The target is a bacterial oxidoreductase C-terminal domain-containing protein, and the sequence used here may be just one domain of it. The site combines a hydrophobic patch of strand residues with neighboring loops and short helices. The binder is a 125-residue nanobody, numbered sequentially along its chain rather than by an antibody scheme. All structures and effects on binding described here come from computation, with no experiment behind them.

Target sequence: MPWQWSDQYDLKLQMAGIKNECDRTVLRGAPSSQRFCIFHLKEDRLHCVEAINSPQEFASGKQFIAAGARIDVERLGNPAVPLNDAIA

Starting nanobody: QVQLVESGGGSVQAGGSLRLSCAASGQNFSILIMGWFRQAPGKEREGVAALRPGSGRTYYADSVKGRFTVSLDNAKNTVYLQMNSLKPEDTALYYCAALVLERPSRDRPSLETYWGQGTQVTVSA

Modelled complex:
Amino acid sequence: MPWQWSDQYDLKLQMAGIKNECDRTVLRGAPSSQRFCIFHLKEDRLHCVEAINSPQEFASGKQFIAAGARIDVERLGNPAVPLNDAIA
Amino acid sequence: QVQLVESGGGSVQAGGSLRLSCAASGQNFSILIMGWFRQAPGKEREGVAALRPGSGRTYYADSVKGRFTVSLDNAKNTVYLQMNSLKPEDTALYYCAALVLERPSRDRPSLETYWGQGTQVTVSA
């Protein structure tokens, strides 16, 4: 997948994890800004992060996936809340 | 779901022109980037040209700059590739692709890449 949309297109797409069988999806950020993340969860745990031009949020998402952290979905979707505060 | 349908491929002599079209259809999606890739037999698929609808920015492989032009009709969600001064080395299966943000339901945003079936371009010497 990374070869399809390279940095040469001014669009840094970063993806980690697996979207299959997730039961909830949370958008953080505004897609019109071309800087946002989509988080895919199963049973309040993060299973996948898809990031557009958001490398710090992508790195946090990978850490949340690896740790199996329980996520507060309302905080995760609120850009005014620091991302680390979305861990329940 | 988004569908991409290509048209406009064919055979042409070197120096000729062809115009490819790719129409995107579906519900509740927006296109982040849309463009063209090609794959010649025995070679890896490569990016040819792309356009970001929001900014209008265009991107071209060095091998096609000055000869190919990508454009978009936003009203029709259709990207075009005008191919001029074609060379035998442009012979390939050309694929349309789009990275979209789709929302099949309000609570289910997802980033997806869709591909067309491909359209053959053959350039004879």

In the starting model, CDR1 touches target W5, Y9, L11 and I52, while CDR2 meets the loop around target D10. CDR3 stretches from target W5 across the strands carrying F36 and I38. Each variant is compared with the parent sequence, meaning the best design up to that point. Changes always refer to nanobody positions.

The first variant changes R to T at position 52 in CDR2 and L to Y at position 99 in CDR3, and it scores level with the parent sequence. Threonine gives up arginine's hydrogen bonds to target Q34 and the D10 backbone but bonds to the D10 side chain. Tyrosine covers target W5 and L13, as leucine does. With no net gain, neither is kept.

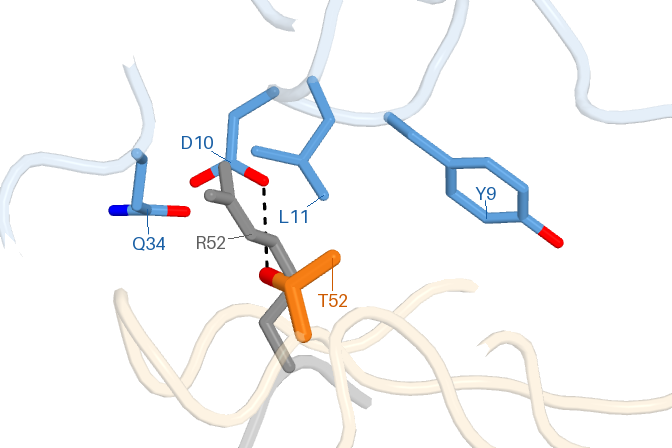
R to T at position 52 near target D10, L11 and Q34, with the old side chain gray, the new one orange and target residues blue. Throughout, dashed lines are the polar contacts of just the one model drawn; the text follows the consensus of the predictions, so the two can differ.

Changing I to E at position 33 in CDR1, R to N at position 52 and L to K at position 99 is computed to be unfavorable. Asparagine hydrogen-bonds to target D10 and Q34. However, glutamate loses target L11, and lysine leaves W5 and L13 for W3. Placing charges against hydrophobic surface is a plausible cost, though no change is isolated.

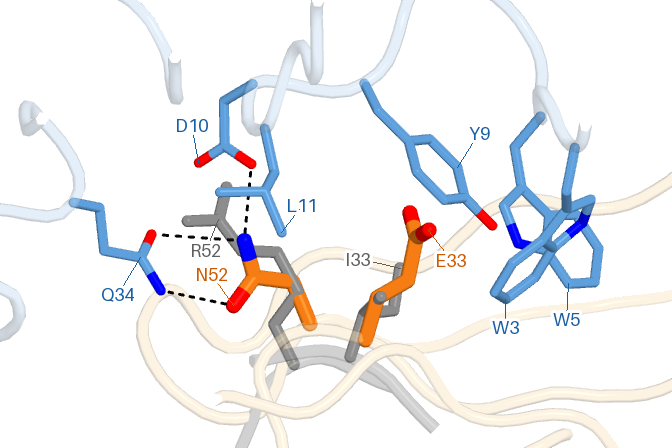
I to E at position 33 and R to N at position 52, with target W5, Y9, D10, L11 and Q34.

With T to E at position 113 in CDR3, predicted affinity increases. Threonine rests against target W5 and hydrogen-bonds to both Q4 and W5, whereas glutamate keeps only a bond to W5. The contacts do not explain the gain, but it belongs to this single change, which joins the parent sequence.

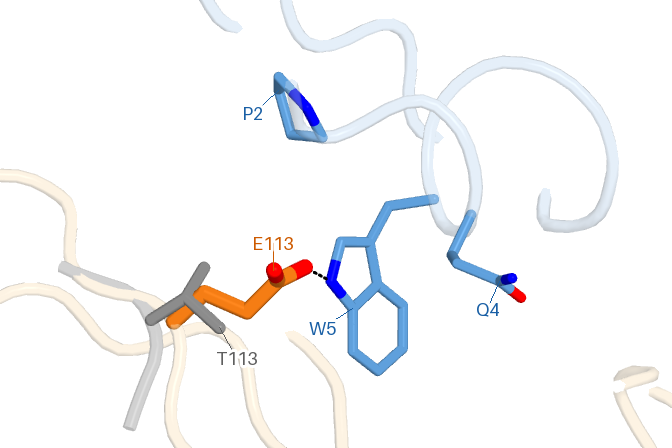
T to E at position 113, with target P2, Q4 and W5.

A variant with L to V at position 101 and D to S at position 107, both in CDR3, scores below the parent sequence. Valine retains target P31 and adds F36, while serine loses aspartate's faint contact with T25. Nearby, nanobody L99 loses target L13 and nanobody P109 loses target I38, suggesting that the loop sits less snugly.

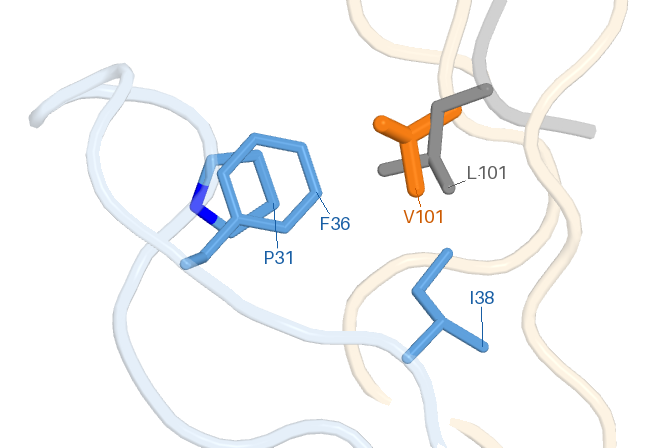
L to V at position 101, with target P31, F36 and I38.

Pairing L to F at position 32 in CDR1 with E to T at position 113 underperforms in silico. Phenylalanine adds target P31 and F36 to leucine's contact with I52, but nanobody I33 loses target L11. Restoring threonine undoes the earlier favorable change, so the ring's own effect is uncertain.

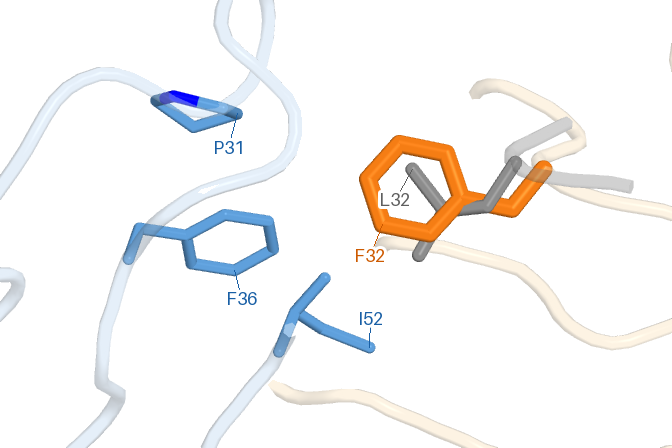
L to F at position 32, with target P31, F36 and I52.

Predicted affinity decreases with R to D at position 52 and E to P at position 113. Aspartate loses the hydrogen bonds to target D10 and Q34, and its charge may be repelled by D10. Proline touches target W3 but has no polar side chain to maintain the bond to W5.

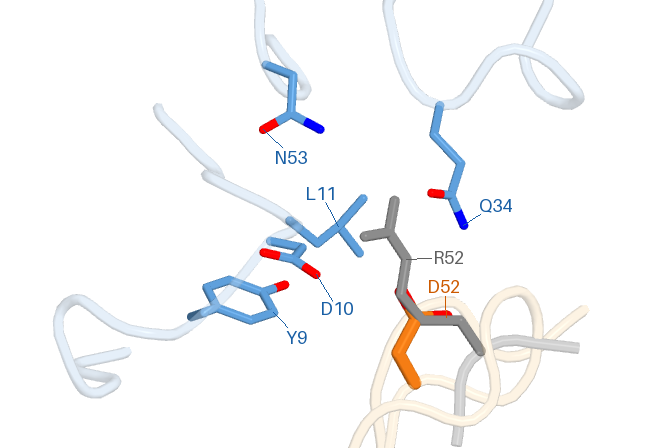
R to D at position 52, with target D10, L11 and Q34.

The next variant changes R to N at position 52, G to K at position 54 in CDR2 and L to F at position 101, and it outperforms the parent sequence in silico. Asparagine bonds to target D10 and Q34. Where glycine only grazes Q34, lysine lies along target S32, S33 and Q34 and bonds to the S32 backbone. Phenylalanine extends leucine's contact with target P31 to L27, F36 and I38. Broader coverage may explain the gain, and all three changes are carried forward together.

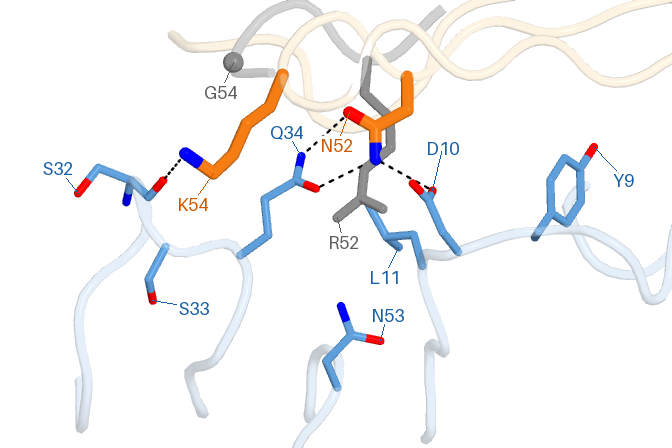
R to N at position 52 and G to K at position 54, with target D10, S32, S33 and Q34.

Combining Y to A at position 59 in CDR2 with R to Y at position 103 and L to V at position 111 in CDR3 is computed to be unfavorable. Alanine loses tyrosine's hydrogen bonds to target D10, and position 103 contributes little contact either way. Leucine at 111 spans target F36, I38, E50 and I52, but valine reaches only F36, so it may be too short for this patch.

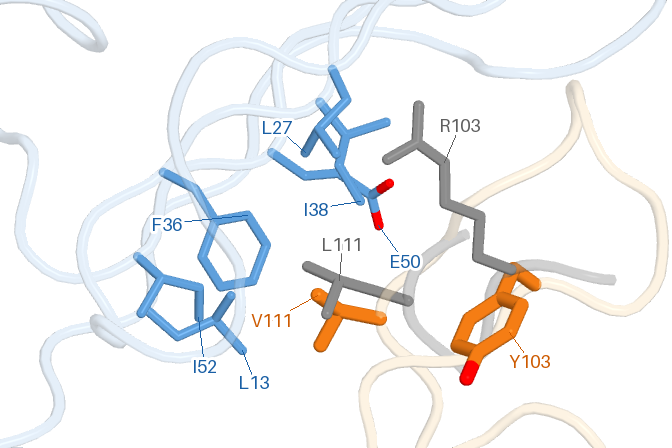
L to V at position 111 and R to Y at position 103, with target L27, F36, I38, E50 and I52.

The variant with N to M at position 52, Y to W at position 59 and F to L at position 101 scores far below the parent sequence. Methionine and tryptophan both touch the target loop around Y9, but the hydrogen bonds from these positions to D10 and Q34 disappear. Leucine retains only target P31. Bulky, largely nonpolar replacements may suit this polar loop poorly.

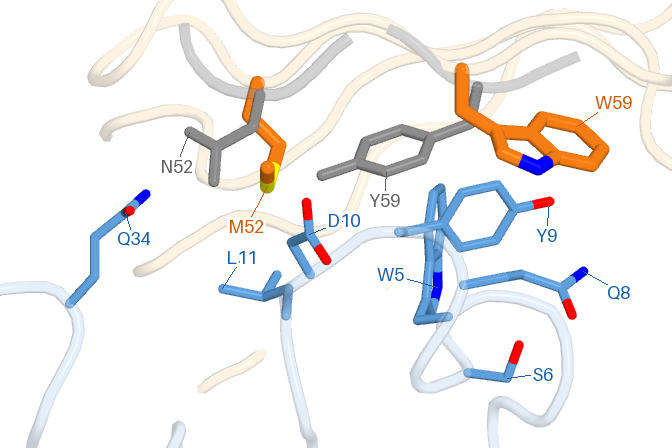
Y to W at position 59 and N to M at position 52, with target Q8, Y9, D10 and Q34.

With L to F at position 32, S to G at position 55 in CDR2 and A to V at position 98 in CDR3, predicted affinity decreases sharply. Phenylalanine gains target L11 and P31, but the backbone bond from position 32 to target Q34 is lost. Glycine removes serine's bond to target D10, while valine, like alanine, merely brushes W3. The lost bonds may matter, although the blame cannot be divided.

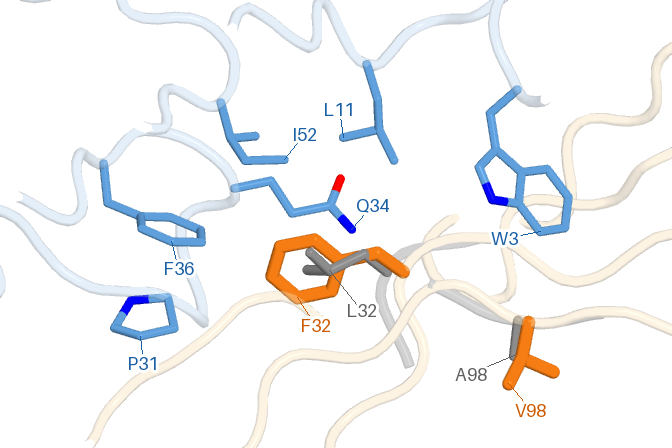
L to F at position 32 and A to V at position 98, with target W3, L11, P31, Q34 and F36.

On its own, F to L at position 101 leaves predicted affinity essentially unchanged. Leucine keeps target P31 and F36 and loses L27 and I38, while nanobody S110 and L111 gain bonds to target K19, perhaps compensating. The ring is therefore dispensable here, which points to positions 52 and 59 for the earlier steep drop involving this change. Phenylalanine stays.

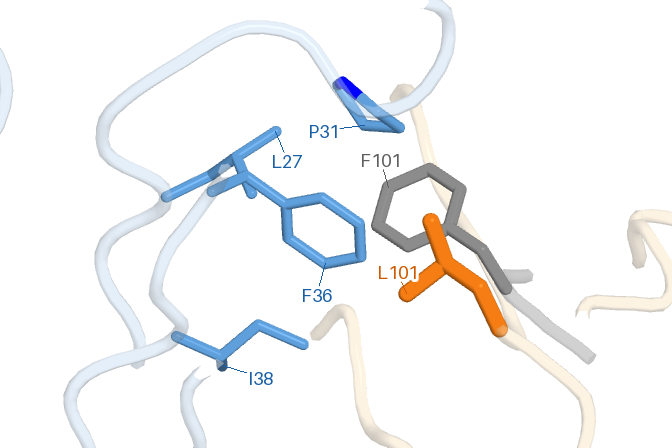
F to L at position 101, with target L27, P31, F36 and I38.

Changing A to Y at position 50 in CDR2 and A to F at position 98 underperforms in silico. Tyrosine adds target W3 to alanine's contact with Y9, but phenylalanine still only skims W3. Nanobody L32 loses target I52 and its backbone bond to Q34, so the added bulk may shift the binder.

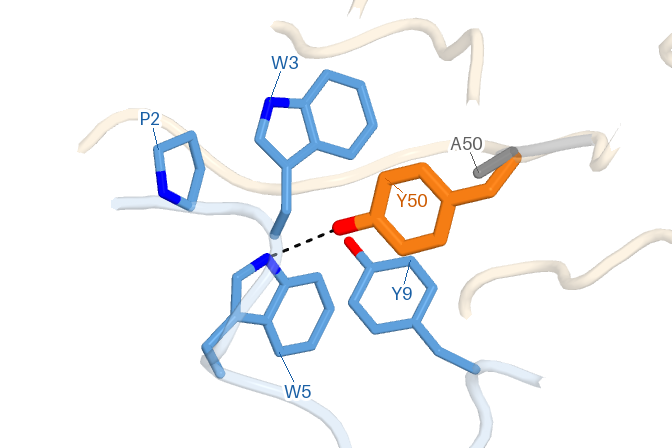
A to Y at position 50, with target W3, W5 and Y9.

Y to D at position 59 is computed to be roughly neutral and is not adopted. Aspartate still touches target Y9 but loses Q8 and the bonds to D10. Those bonds appear optional, perhaps because nanobody N52 and S55 also engage D10.

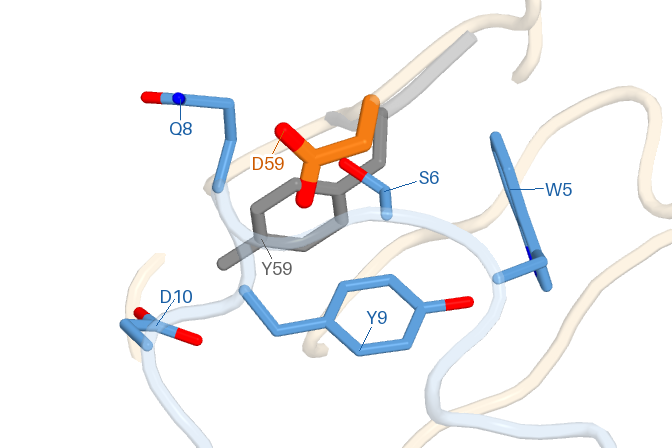
Y to D at position 59, with target Q8, Y9 and D10.

E to N at position 113 also scores on a par with the parent sequence. Glutamate by now touches target P2 and bonds to W3, whereas asparagine simply rests against W3. Negative charge seems unnecessary here, though glutamate remains.

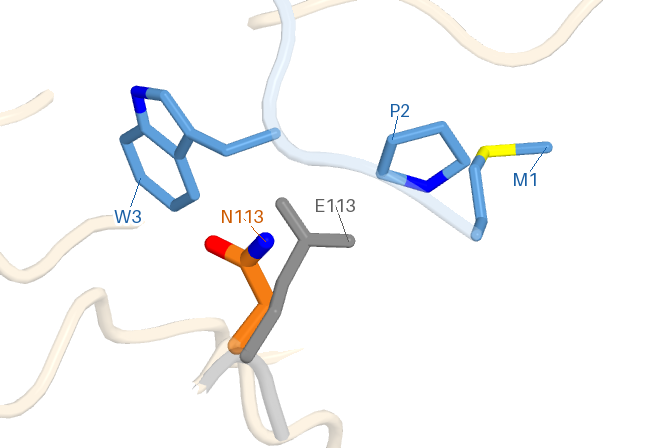
E to N at position 113, with target M1, P2 and W3.

F to W at position 101 is computed to be strongly unfavorable. Tryptophan keeps target P31, F36 and I38 but loses L27. Nanobody P109 also loses target L27, and nanobody L32 loses target F36 and its bond to Q34. Leucine tolerates similar losses, so the contacts alone do not explain the drop; the larger ring may be too bulky for the space.

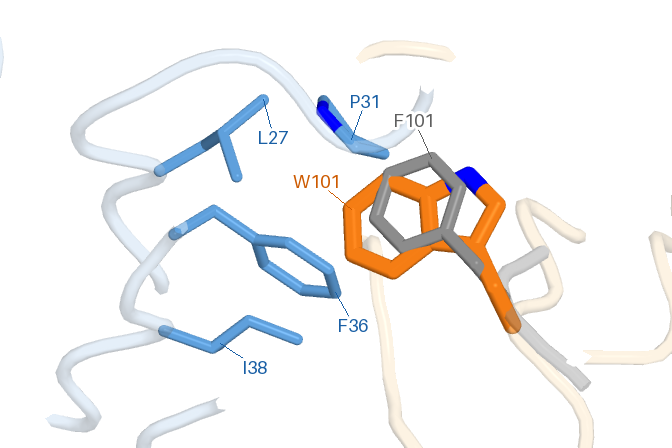
F to W at position 101, with target L27, P31, F36 and I38.

With S to I at position 30 in CDR1 and L to F at position 99, the design outperforms the parent sequence in silico. Serine makes no lasting contact, while isoleucine reaches target P31 and S32. Leucine at 99 touches only target W3 in this parent, whereas phenylalanine settles against W5, L11 and L13. Both plausibly bury more hydrophobic surface, and they are kept as a pair.

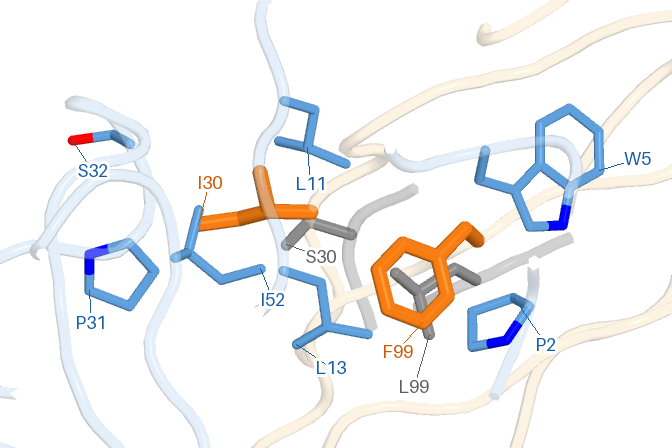
L to F at position 99 and S to I at position 30, with target W5, L11, L13, P31 and S32.

P to V at position 109 in CDR3 makes no appreciable difference to predicted affinity. Proline lies against target T25, L27 and I38. Valine keeps I38 and frees a backbone amide, and the backbone now bonds to T25, which may offset the lost packing. Proline is retained.

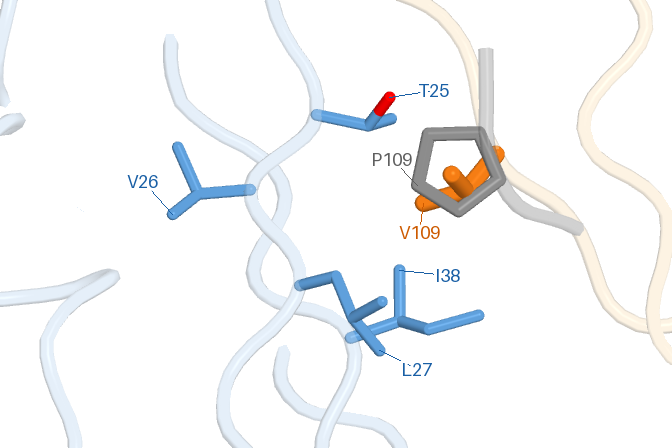
P to V at position 109, with target T25, L27 and I38.

The best design carries I30, N52, K54, F99, F101 and E113 in place of the starting residues. It scores far above the starting nanobody, and its interface is predicted with confidence.

Final nanobody: QVQLVESGGGSVQAGGSLRLSCAASGQNFIILIMGWFRQAPGKEREGVAALNPKSGRTYYADSVKGRFTVSLDNAKNTVYLQMNSLKPEDTALYYCAAFVFERPSRDRPSLEEYWGQGTQVTVSA

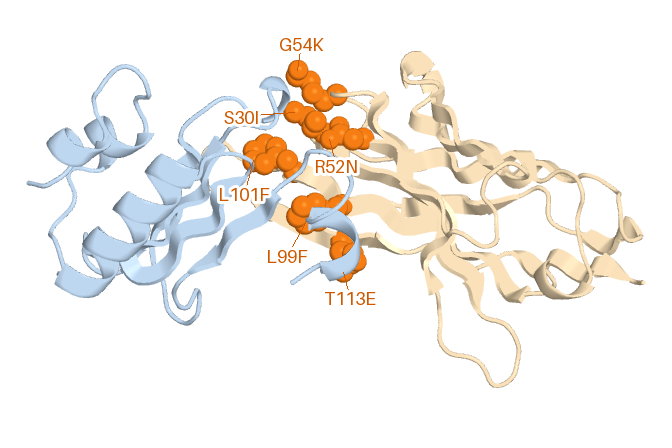
The whole final complex, with the target pale blue, the nanobody pale orange and side chains that differ from the start as orange spheres.

For this target, the predictions favor well-fitted hydrophobic side chains over two patches. Nanobody I33 and F99 cover the area around target W5 and L11. Nanobody F101, P109 and L111 cover the strand face around target L27, F36 and I38, with nanobody I30 and L32 alongside. Position 101 accepts leucine or phenylalanine, and position 109 accepts proline or valine.

Around target D10 and Q34, the predictions favor small, neutral hydrogen-bonding residues such as nanobody N52 and S55, with K54 reaching toward target S32 and S33. Position 59 tolerates aspartate. At position 113, glutamate scores above threonine, and asparagine can replace it.

The clearest thing to avoid is tryptophan at position 101. Less certainly, because they appear only in combinations, the predictions disfavor charges at 33 and 99, aspartate or methionine at 52, tryptophan at 59, phenylalanine at 32, glycine at 55, valine at 111 and added bulk at 50 and 98.